# Antibody Fv mutants against a Prochlorococcus cupin

The binder covers a patch of β-strands and neighbouring loops on a cupin domain-containing protein from Prochlorococcus. This surface mixes leucine and threonine side chains with polar residues and backbone groups available for hydrogen bonding.

Target sequence: MQSTKQWDGNFLPHYPTSNAEITVLRITIPAGVNLPLHTHPVISAGVILQGTLQLTLQDGTTRLFNQGAALIETVNTVHTGKSLGPKDTVVLVFCAGSKHLPTTVQVKTQAL

Starting Fv: VH: QVQLQESGPGLVKPSETLSLTCTVSGFSVSKRELHWVRQAPGKGLEWLGVIISKEYTQYNTPFTSRLTISVDTSKNQFSLKLSSVTAADTAVYYCARATFYGFNHWGQGTLVTVSS VL: EIVLTQSPDFQSVTPKEKVTITCRASQSVGTNLHWYQQKPDQSPKLLIKHASQLESGIPSRFSGSGSGTDFTLTINSLEAEDAATYYCQQSYGLPPTFGQGTKLEIK

Predicted structure:
């Protein structure tokens, strides 16, 4: 996969110009579980190693990513994910960020 | 404006297949989480199943052998087929769209009566 | 599957009174619990989303609270138009499930 666009269709922001920090995560989400509402302040891309991940935007736009699919995450956009059954979802994620930025920020529902 | 509308026969004979269509406007069926929910007269809400982005379906356990949910992208519709119906399948059938805020848009519902 | 149990099943209430309805989940659903109002011959209407967030266009007399397994819907000054059946619904996992409903009637 090669793209300038996030999975939601919007363009990626620019890369960090200083204090670069790469984070690599292997995330397991049990089948049927919703992730909390969150944003990513950094650019990230991932590959589904197992299972199916559903990503959903605030307006209800949703996409599925099956095993072997690659995706480019949204930056600073509120979204959620759900691990669909029957298998747990395993995702390998590469984050290209800056030192001092978290890779994920939870969003309180009262702020929406 | 988001709208959902159920259509189909109001009367179905026992052992036959109940077939309903939900016609939607204001969004594409191929990019949403779309559900069927029913309510027997005087009873609570019963979730039947979901189709997500036309690719993934899941049915409530009692219905896995009888229920099919599908999408027709060209008509912007999604459909329910329930085979081998009995009087126990008499209900108002709703189509609904989910967000991470629950079911925020519902059709008006259509009563289906299973009777000889 | 996650079972939602509402209490009470039925309540006869007087206008202007405070009404409280509870929903208990068989396992934690975080804040992924929603409340619906259904009047006779109508489809359900979303009232409270994500445990405590009021849906646009819903009167401020409705409020929700809770997280995890215990949730409450409150009507702070009941009006005659609030006579309806109320359902909780979890969206934490598949399948989504509904509570059995709570019917409110006006005395």
């Amino acid at each position: 996969m090669q793209s300038t666009k996030q999975w939601d269709g919007n363009f990626l922001p620019h890369y960090p110009t200083s204090n670069a920090e790469i984070t690599v995560l292997r995330i397991t989400i049990p089948a049927g579980v919703n992730l909390p509402l969150h944003t990513h302040p950094v650019i990230s891309a991932g590959v589904i190693l197992q299972g199916t991940l559903q990503l959903t935007l605030q307006d209800g736009t949703t996409r599925l990513f099956n095993q072997g699919a690659a995706l480019i995450e949204t930056v600073n956009t509120v979204h959620t994910g759900k691990s669909l059954g029957p298998k747990d979802t395993v995702v390998l994620v590469f984050c290209a960020g800056s030192k001092h930025l978290p890779t994920t920020v939870q969003v309180k529902t009262q702020a929406l | 404006q988001v709208q959902l509308q159920e259509s189909g026969p109001g009367l179905v004979k026992p052992s036959e297949t109940l077939s309903l269509t939900c016609t939607v406007s204001g969004f594409s069926v191929s990019k949403r989480e779309l559900h069927w929910v029913r309510q027997a007269p005087g009873k609570g809400l019963e979730w039947l199943g979901v189709i997500i982005s036309k690719e993934y379906t899941q049915y409530n356990t009692p219905f896995t052998s009888r229920l099919t949910i599908s999408v027709d992208t060209s008509k912007n519709q999604f459909s329910l087929k329930l085979s081998s119906v009995t009087a126990a399948d008499t209900a108002v059938y709703y189509c609904a769209r989910a967000t991470f805020y629950g079911f925020n848009h519902w059709g008006q519902g259509t009563l289906v009566t299973v009777s000889s | 599957e996650i079972v939602l149990t509402q209490s009470p099943d039925f309540q006869s209430v007087t206008p202007k009174e405070k009404v409280t309805i509870t929903c208990r989940a068989s396992q934690s659903v975080g804040t992924n619990l929603h409340w619906y109002q259904q009047k006779p011959d109508q489809s359900p209407k979303l009232l409270i989303k994500h445990a405590s967030q009021l849906e646009s266009g819903i009167p401020s007399r409705f409020s929700g609270s809770g997280s995890g397994t215990d949730f409450t819907l409150t009507i702070n000054s009941l009006e005659a138009e609030d006579a309806a059946t109320y359902y909780c619904q979890q969206s934490y996992g598949l399948p989504p499930t509904f509570g059995q409903g709570t019917k409110l009637e006006i005395k």

Every structure and binding outcome here comes from computation rather than experiment. Binder residues carry H: for the heavy chain or L: for the light chain, and target residues have no prefix. Numbering is sequential along each chain, not by an antibody scheme. Each mutant is built on the incumbent, the best design so far, and its mutations carry forward only if it takes over.

## Heavy-chain CDRs and the target's leucines

H:Y56N, compared with the starting design, is predicted to reduce affinity sharply. The CDR-H2 tyrosine lies against L64 and L84 and hydrogen-bonds to the G85 backbone. Asparagine is probably too short and polar to replace it, though the mutant has no reliable pose to confirm this.

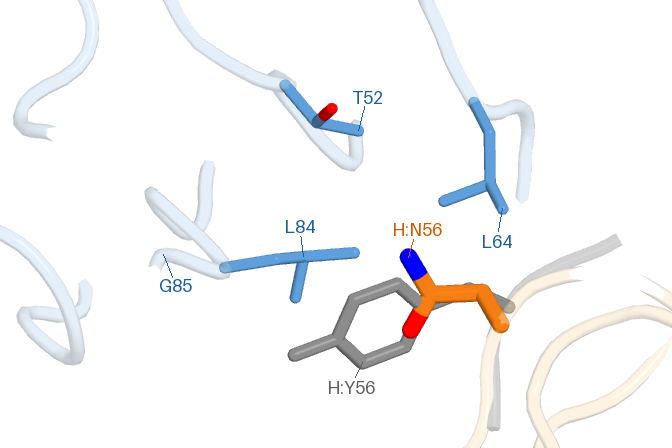
H:Y56N near L64, L84 and G85, with the old side chain gray, the new one orange and target residues blue. Here and below, any dashes link polar atoms that lie close in one sampled model; the text goes by what most predictions agree on, which may be fewer bonds.

What H:F100R/L:G93K does to predicted binding is reduce it. In CDR-H3, H:F100 rests on L37, T56, L57, Q58 and T80, while L:G93 only grazes G32. Burying a charge in place of the ring may be costly, but the modelled complex is uncertain and the lysine could also contribute.

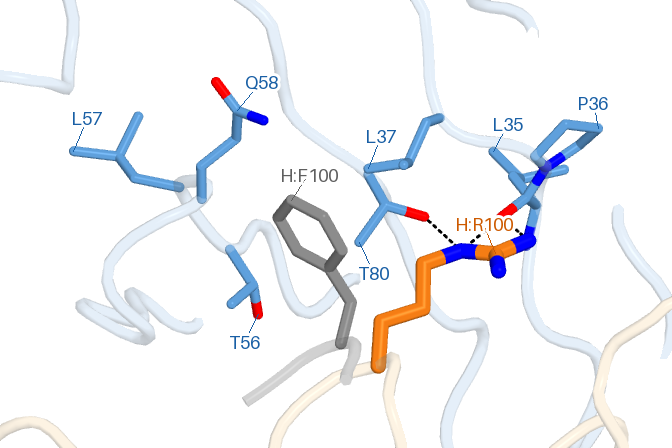
H:F100R beside L37, T56, L57, Q58 and T80.

The affinity prediction for H:F100R/L:N32R is a steep decline from the incumbent. The same arginine now comes with another in CDR-L1, where L:N32 scarcely reaches N34. Again no dependable pose emerges. The shared mutation casts suspicion on H:R100, although neither mutant isolates it.

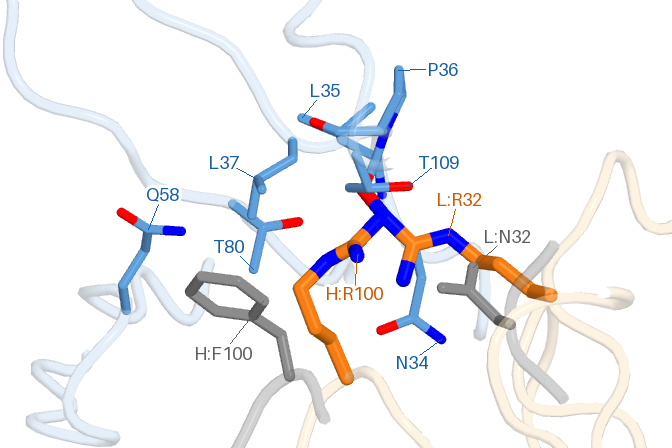
H:F100R/L:N32R with N34, L37, Q58, T80 and T109.

The model suggests that H:R32H/H:F100V leaves affinity higher than before, and this mutant becomes the incumbent. H:H32 stays against G60 and T61 without arginine's hydrogen bond, and H:V100 keeps the ring's partners except L57. Elsewhere H:T99 gains D59, H:E55 gains L64, H:Y101 exchanges L112 for L37, and L:Y92 loses a hydrogen bond to N34. A smaller residue may let CDR-H3 settle closer, but the gain belongs to the pair.

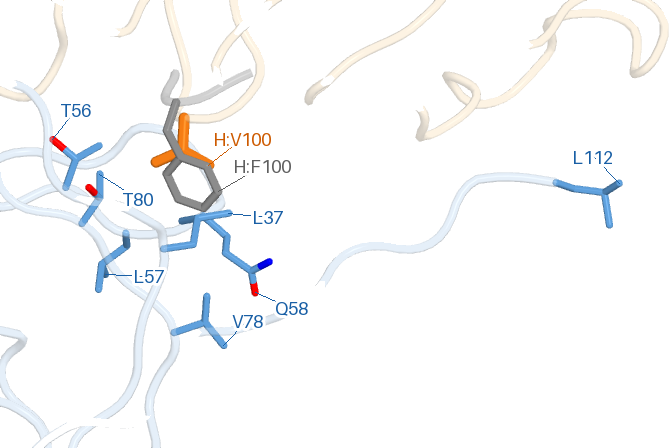
H:F100V among L37, T56, Q58 and T80.

Consider H:Y56F/L:L94S. Relative to the incumbent, predicted affinity is neither raised nor lowered. In this background H:Y56 simply leans on L84, which phenylalanine also does. In CDR-L3, serine gives up leucine's contact with K82 and its backbone hydrogen bond to G32, and the salt bridge from H:E33 to K82 disappears. The contacts do not explain why these losses are tolerated.

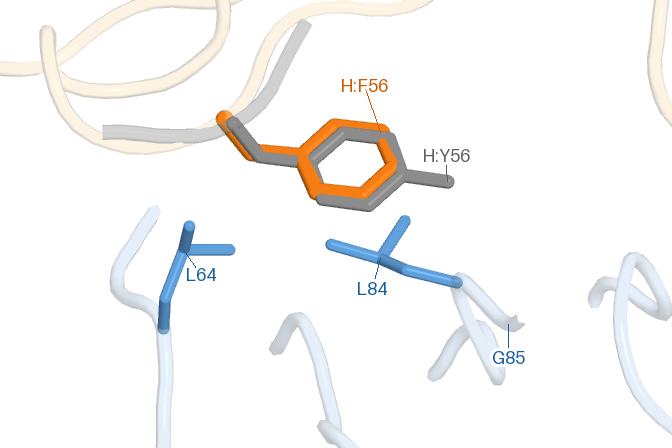
H:Y56F next to L64, L84 and G85.

## CDR-H1 and CDR-H3 around the G60 turn

Computed affinity after H:H32Y/L:G93L is essentially unchanged. Tyrosine covers G60 and T61 as histidine does. Leucine adds contact with G32 and V33 where glycine offers almost none, and L:S52 gains a hydrogen bond to the Q110 backbone. Extra contacts evidently need not improve the prediction.

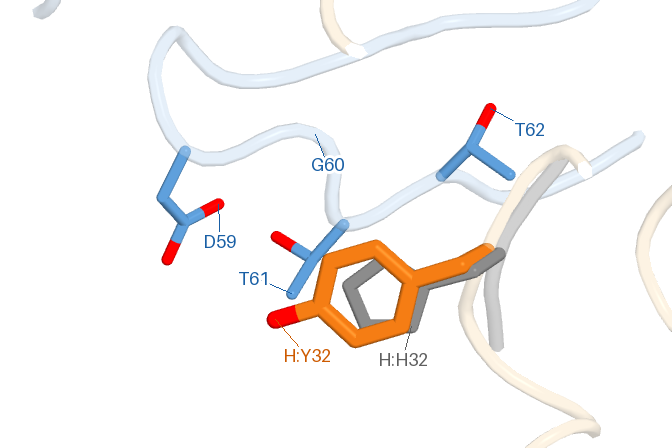
H:H32Y alongside D59, G60, T61 and T62.

H:V100P, compared with the incumbent, is predicted to enhance affinity, and it is carried forward. Proline retains L37, T56, Q58 and T80 and recovers L57. Phenylalanine reaches the same residues, so coverage is unlikely to be the whole explanation. Proline's compact ring also restricts the backbone, which may hold CDR-H3 in a suitable shape.

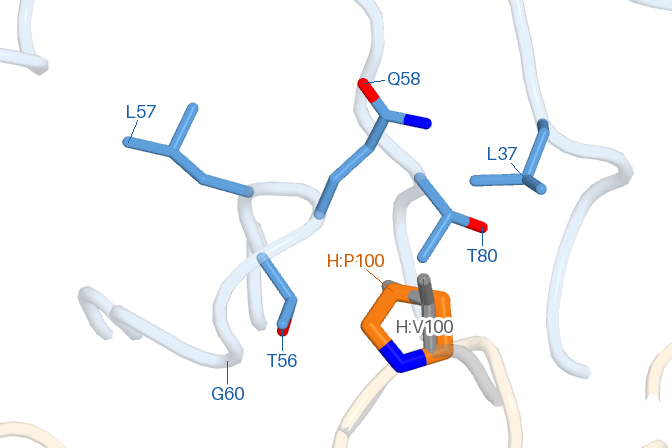
H:V100P amid L37, T56, L57, Q58 and T80.

## CDR-L2 and the target's tail

What L:Q53S/L:L94S does to modelled binding is essentially nothing. L:S53 sits against T109 and hydrogen-bonds to its backbone, whereas glutamine only brushes it. L:S94 again loses the G32 hydrogen bond and K82 contact, and the H:E33 salt bridge goes too. These effects may cancel, or each may be small.

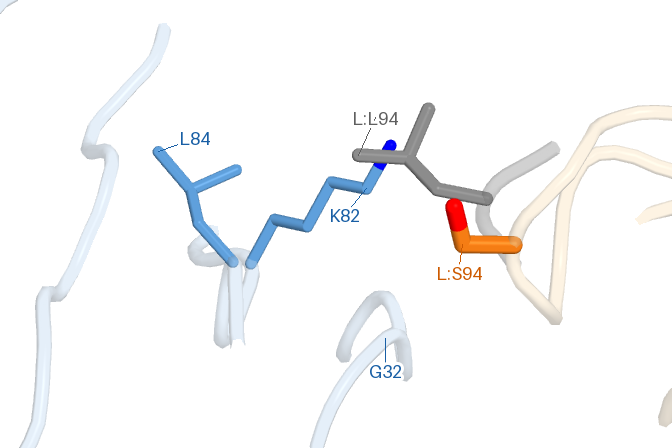
L:L94S near G32, K82 and L84.

The affinity prediction for L:S52T is no real departure from the incumbent. Serine and threonine both skim T109 and Q110, so the added methyl group apparently finds little to engage.

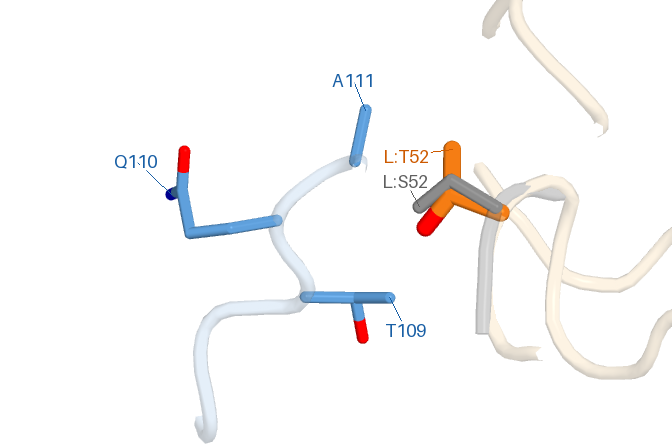
L:S52T opposite T109, Q110 and A111.

## The strand carrying T62 and L64

The model suggests that H:I52Y/H:E55W leaves affinity far lower than before. H:I52 nestles among Q54, L64 and L84, with H:E55 at the fringe of L64. Two large aromatics may overcrowd CDR-H2, but the mutant cannot be placed reliably, and neither mutation can be singled out.

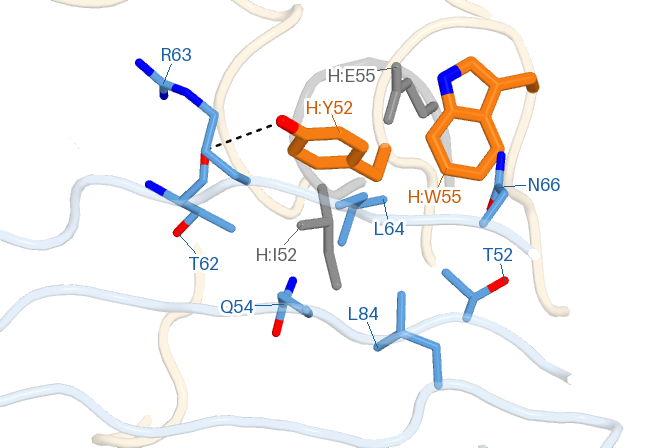
H:I52Y/H:E55W with Q54, T62, L64 and L84.

Consider H:K31H/H:H32N, for which expected affinity stays about level. H:H31 keeps the backbone pairing with T62 and adds both packing and a hydrogen bond with R63. H:N32, however, largely lets go of G60 and T61, so CDR-H1 seems to trade one contact for another.

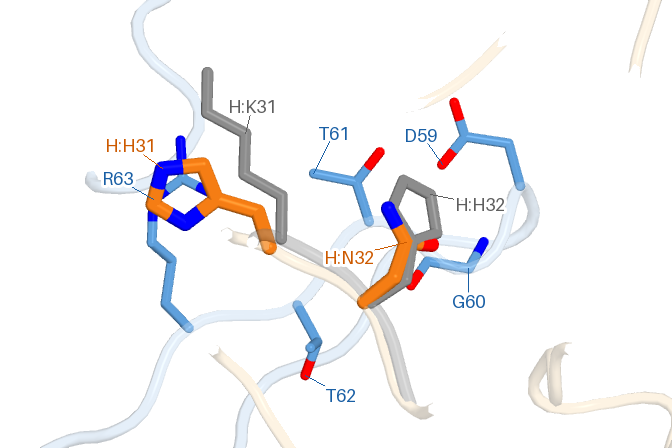
H:K31H/H:H32N along the target segment from D59 to R63.

Predicted affinity after H:S53A/L:S91L is greatly improved, making this the new incumbent. H:A53 gives up serine's hydrogen bond to the T62 backbone and rests on L64 instead. L:L91 keeps its backbone hydrogen bond to N34, while L:L94 gains packing against G32. A methyl group may suit L64 better than a hydroxyl that must shed water, and leucine may reshape CDR-L3. Their shares are unknown, and the modest contact changes do not fully explain so large a gain.

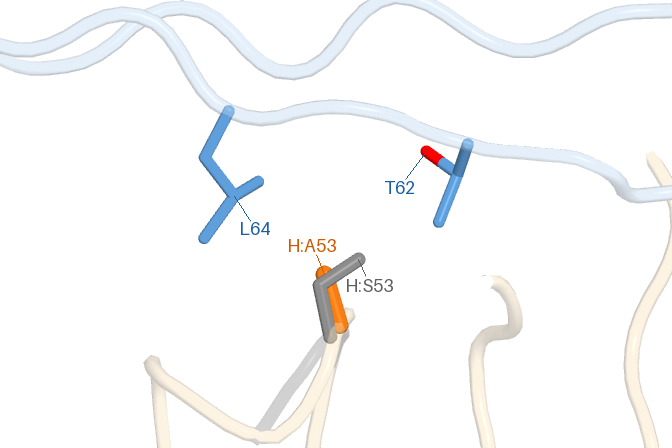
H:S53A beside T62 and L64.

## CDR-L3 and CDR-H2 around K82 and L84

H:E55L/L:L94S, compared with the incumbent, is predicted to reduce affinity. H:L55 touches L64 as glutamate does, and L:S94 holds G32 while hydrogen-bonding to K82. Lost are the H:E33 salt bridge, the H:A53 contact with L64 and the bond that H:Y56 makes to G85 in this incumbent. Since earlier L:L94S mutants hold level, a disturbed CDR-H2 is a plausible cause.

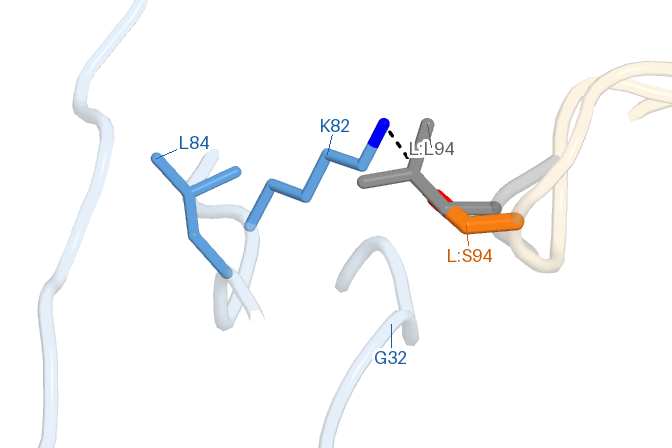
L:L94S with G32, K82 and L84.

What L:Y92F/L:G93P does to computed binding is next to nothing. L:F92 loses the backbone pairing with N34 but spreads beyond V33 to G32, N34, K82 and L84, and proline meets G32. The heavy chain shifts too: H:H32 bonds to the T61 backbone and H:Y56 gains L64, while H:I52 leaves L84 and both H:A53 and H:E55 leave L64. This looks like a different arrangement of similar quality.

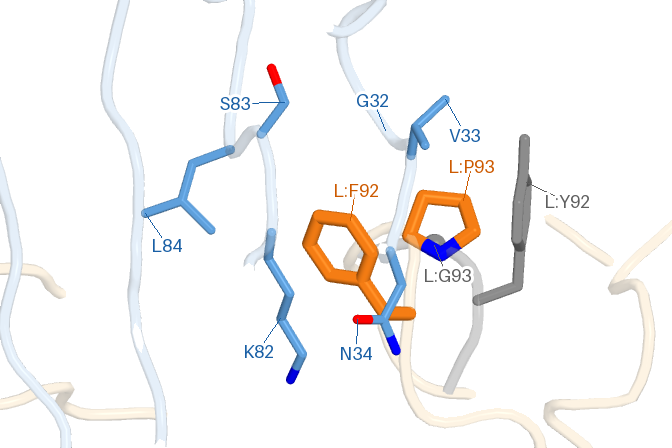
L:Y92F/L:G93P near G32, V33, N34, K82 and L84, with the old binder laid onto the new pose.

The affinity prediction for H:Y56F/H:P100V is a large decline from the incumbent. Phenylalanine keeps L84 but lacks the hydroxyl that bonds to G85, and valine loses L57, although L:L94 picks up L84. Undoing the favourable proline probably accounts for part of the drop. H:Y56F may also cost more here than in its earlier background, which has no G85 bond to lose.

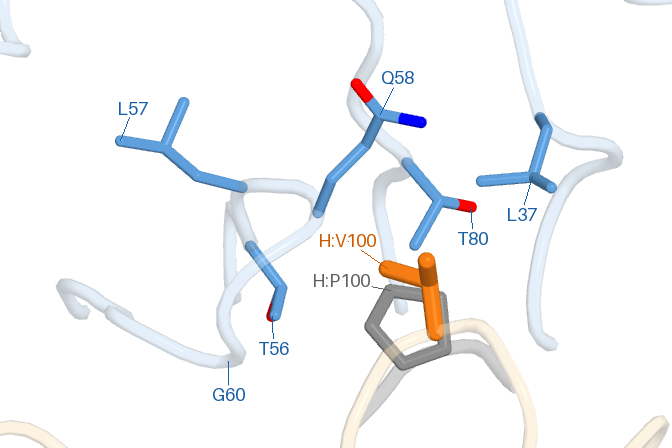
H:P100V facing L37, T56, L57, Q58 and T80.

The model suggests that L:L94S alone leaves affinity about where it was, so the incumbent stays. Serine preserves the G32 contacts and adds hydrogen bonds to the G32 backbone and K82, perhaps offsetting the lost K82 packing and H:E33 salt bridge. This points to H:E55L, alone or in combination with the serine, as the liability in H:E55L/L:L94S.

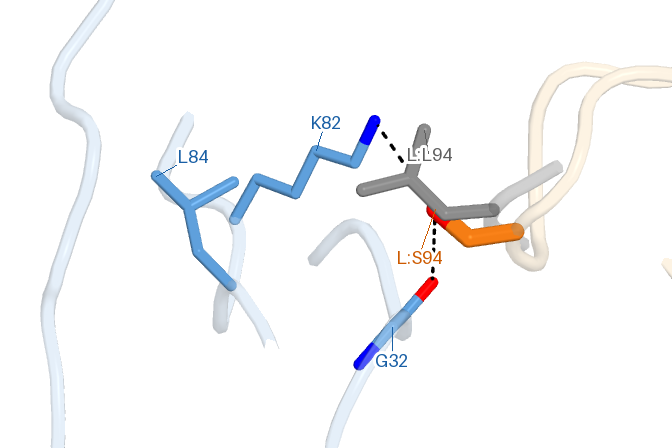
L:L94S beside G32, K82 and L84.

## The whole interface

The best design overall is H:R32H/H:S53A/H:F100P/L:S91L, which is predicted to bind far better than the start.

Final Fv: VH: QVQLQESGPGLVKPSETLSLTCTVSGFSVSKHELHWVRQAPGKGLEWLGVIIAKEYTQYNTPFTSRLTISVDTSKNQFSLKLSSVTAADTAVYYCARATPYGFNHWGQGTLVTVSS VL: EIVLTQSPDFQSVTPKEKVTITCRASQSVGTNLHWYQQKPDQSPKLLIKHASQLESGIPSRFSGSGSGTDFTLTINSLEAEDAATYYCQQLYGLPPTFGQGTKLEIK

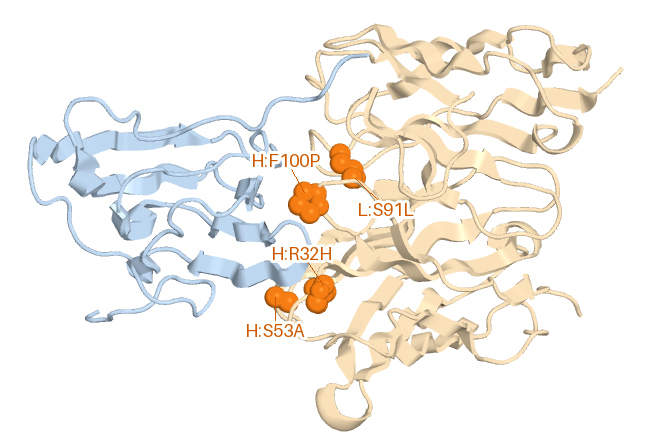
The whole final complex, with the target pale blue, the binder pale orange and side chains that differ from the start as orange spheres.

The predictions favour a compact, nonpolar residue at H:100, with proline the best of those tried, against L37, T56, L57, Q58 and T80. Over L64 and L84 they favour moderate hydrophobic bulk in H:I52 and an aromatic ring at H:56, preferably tyrosine, which can bond to G85. The small H:A53 and hydrophobic L:L91 are favoured as a pair, and a ring such as H:H32 covers G60 and T61. Backbone hydrogen bonds to T62, N34 and G32 complete the modelled interface.

CDR-H1, L:52, L:53 and L:92 to L:94 accept several substitutions with little predicted change. The predictions argue against asparagine at H:56 and against combinations that put arginine at H:100, leucine at H:55, or large aromatics at both H:52 and H:55.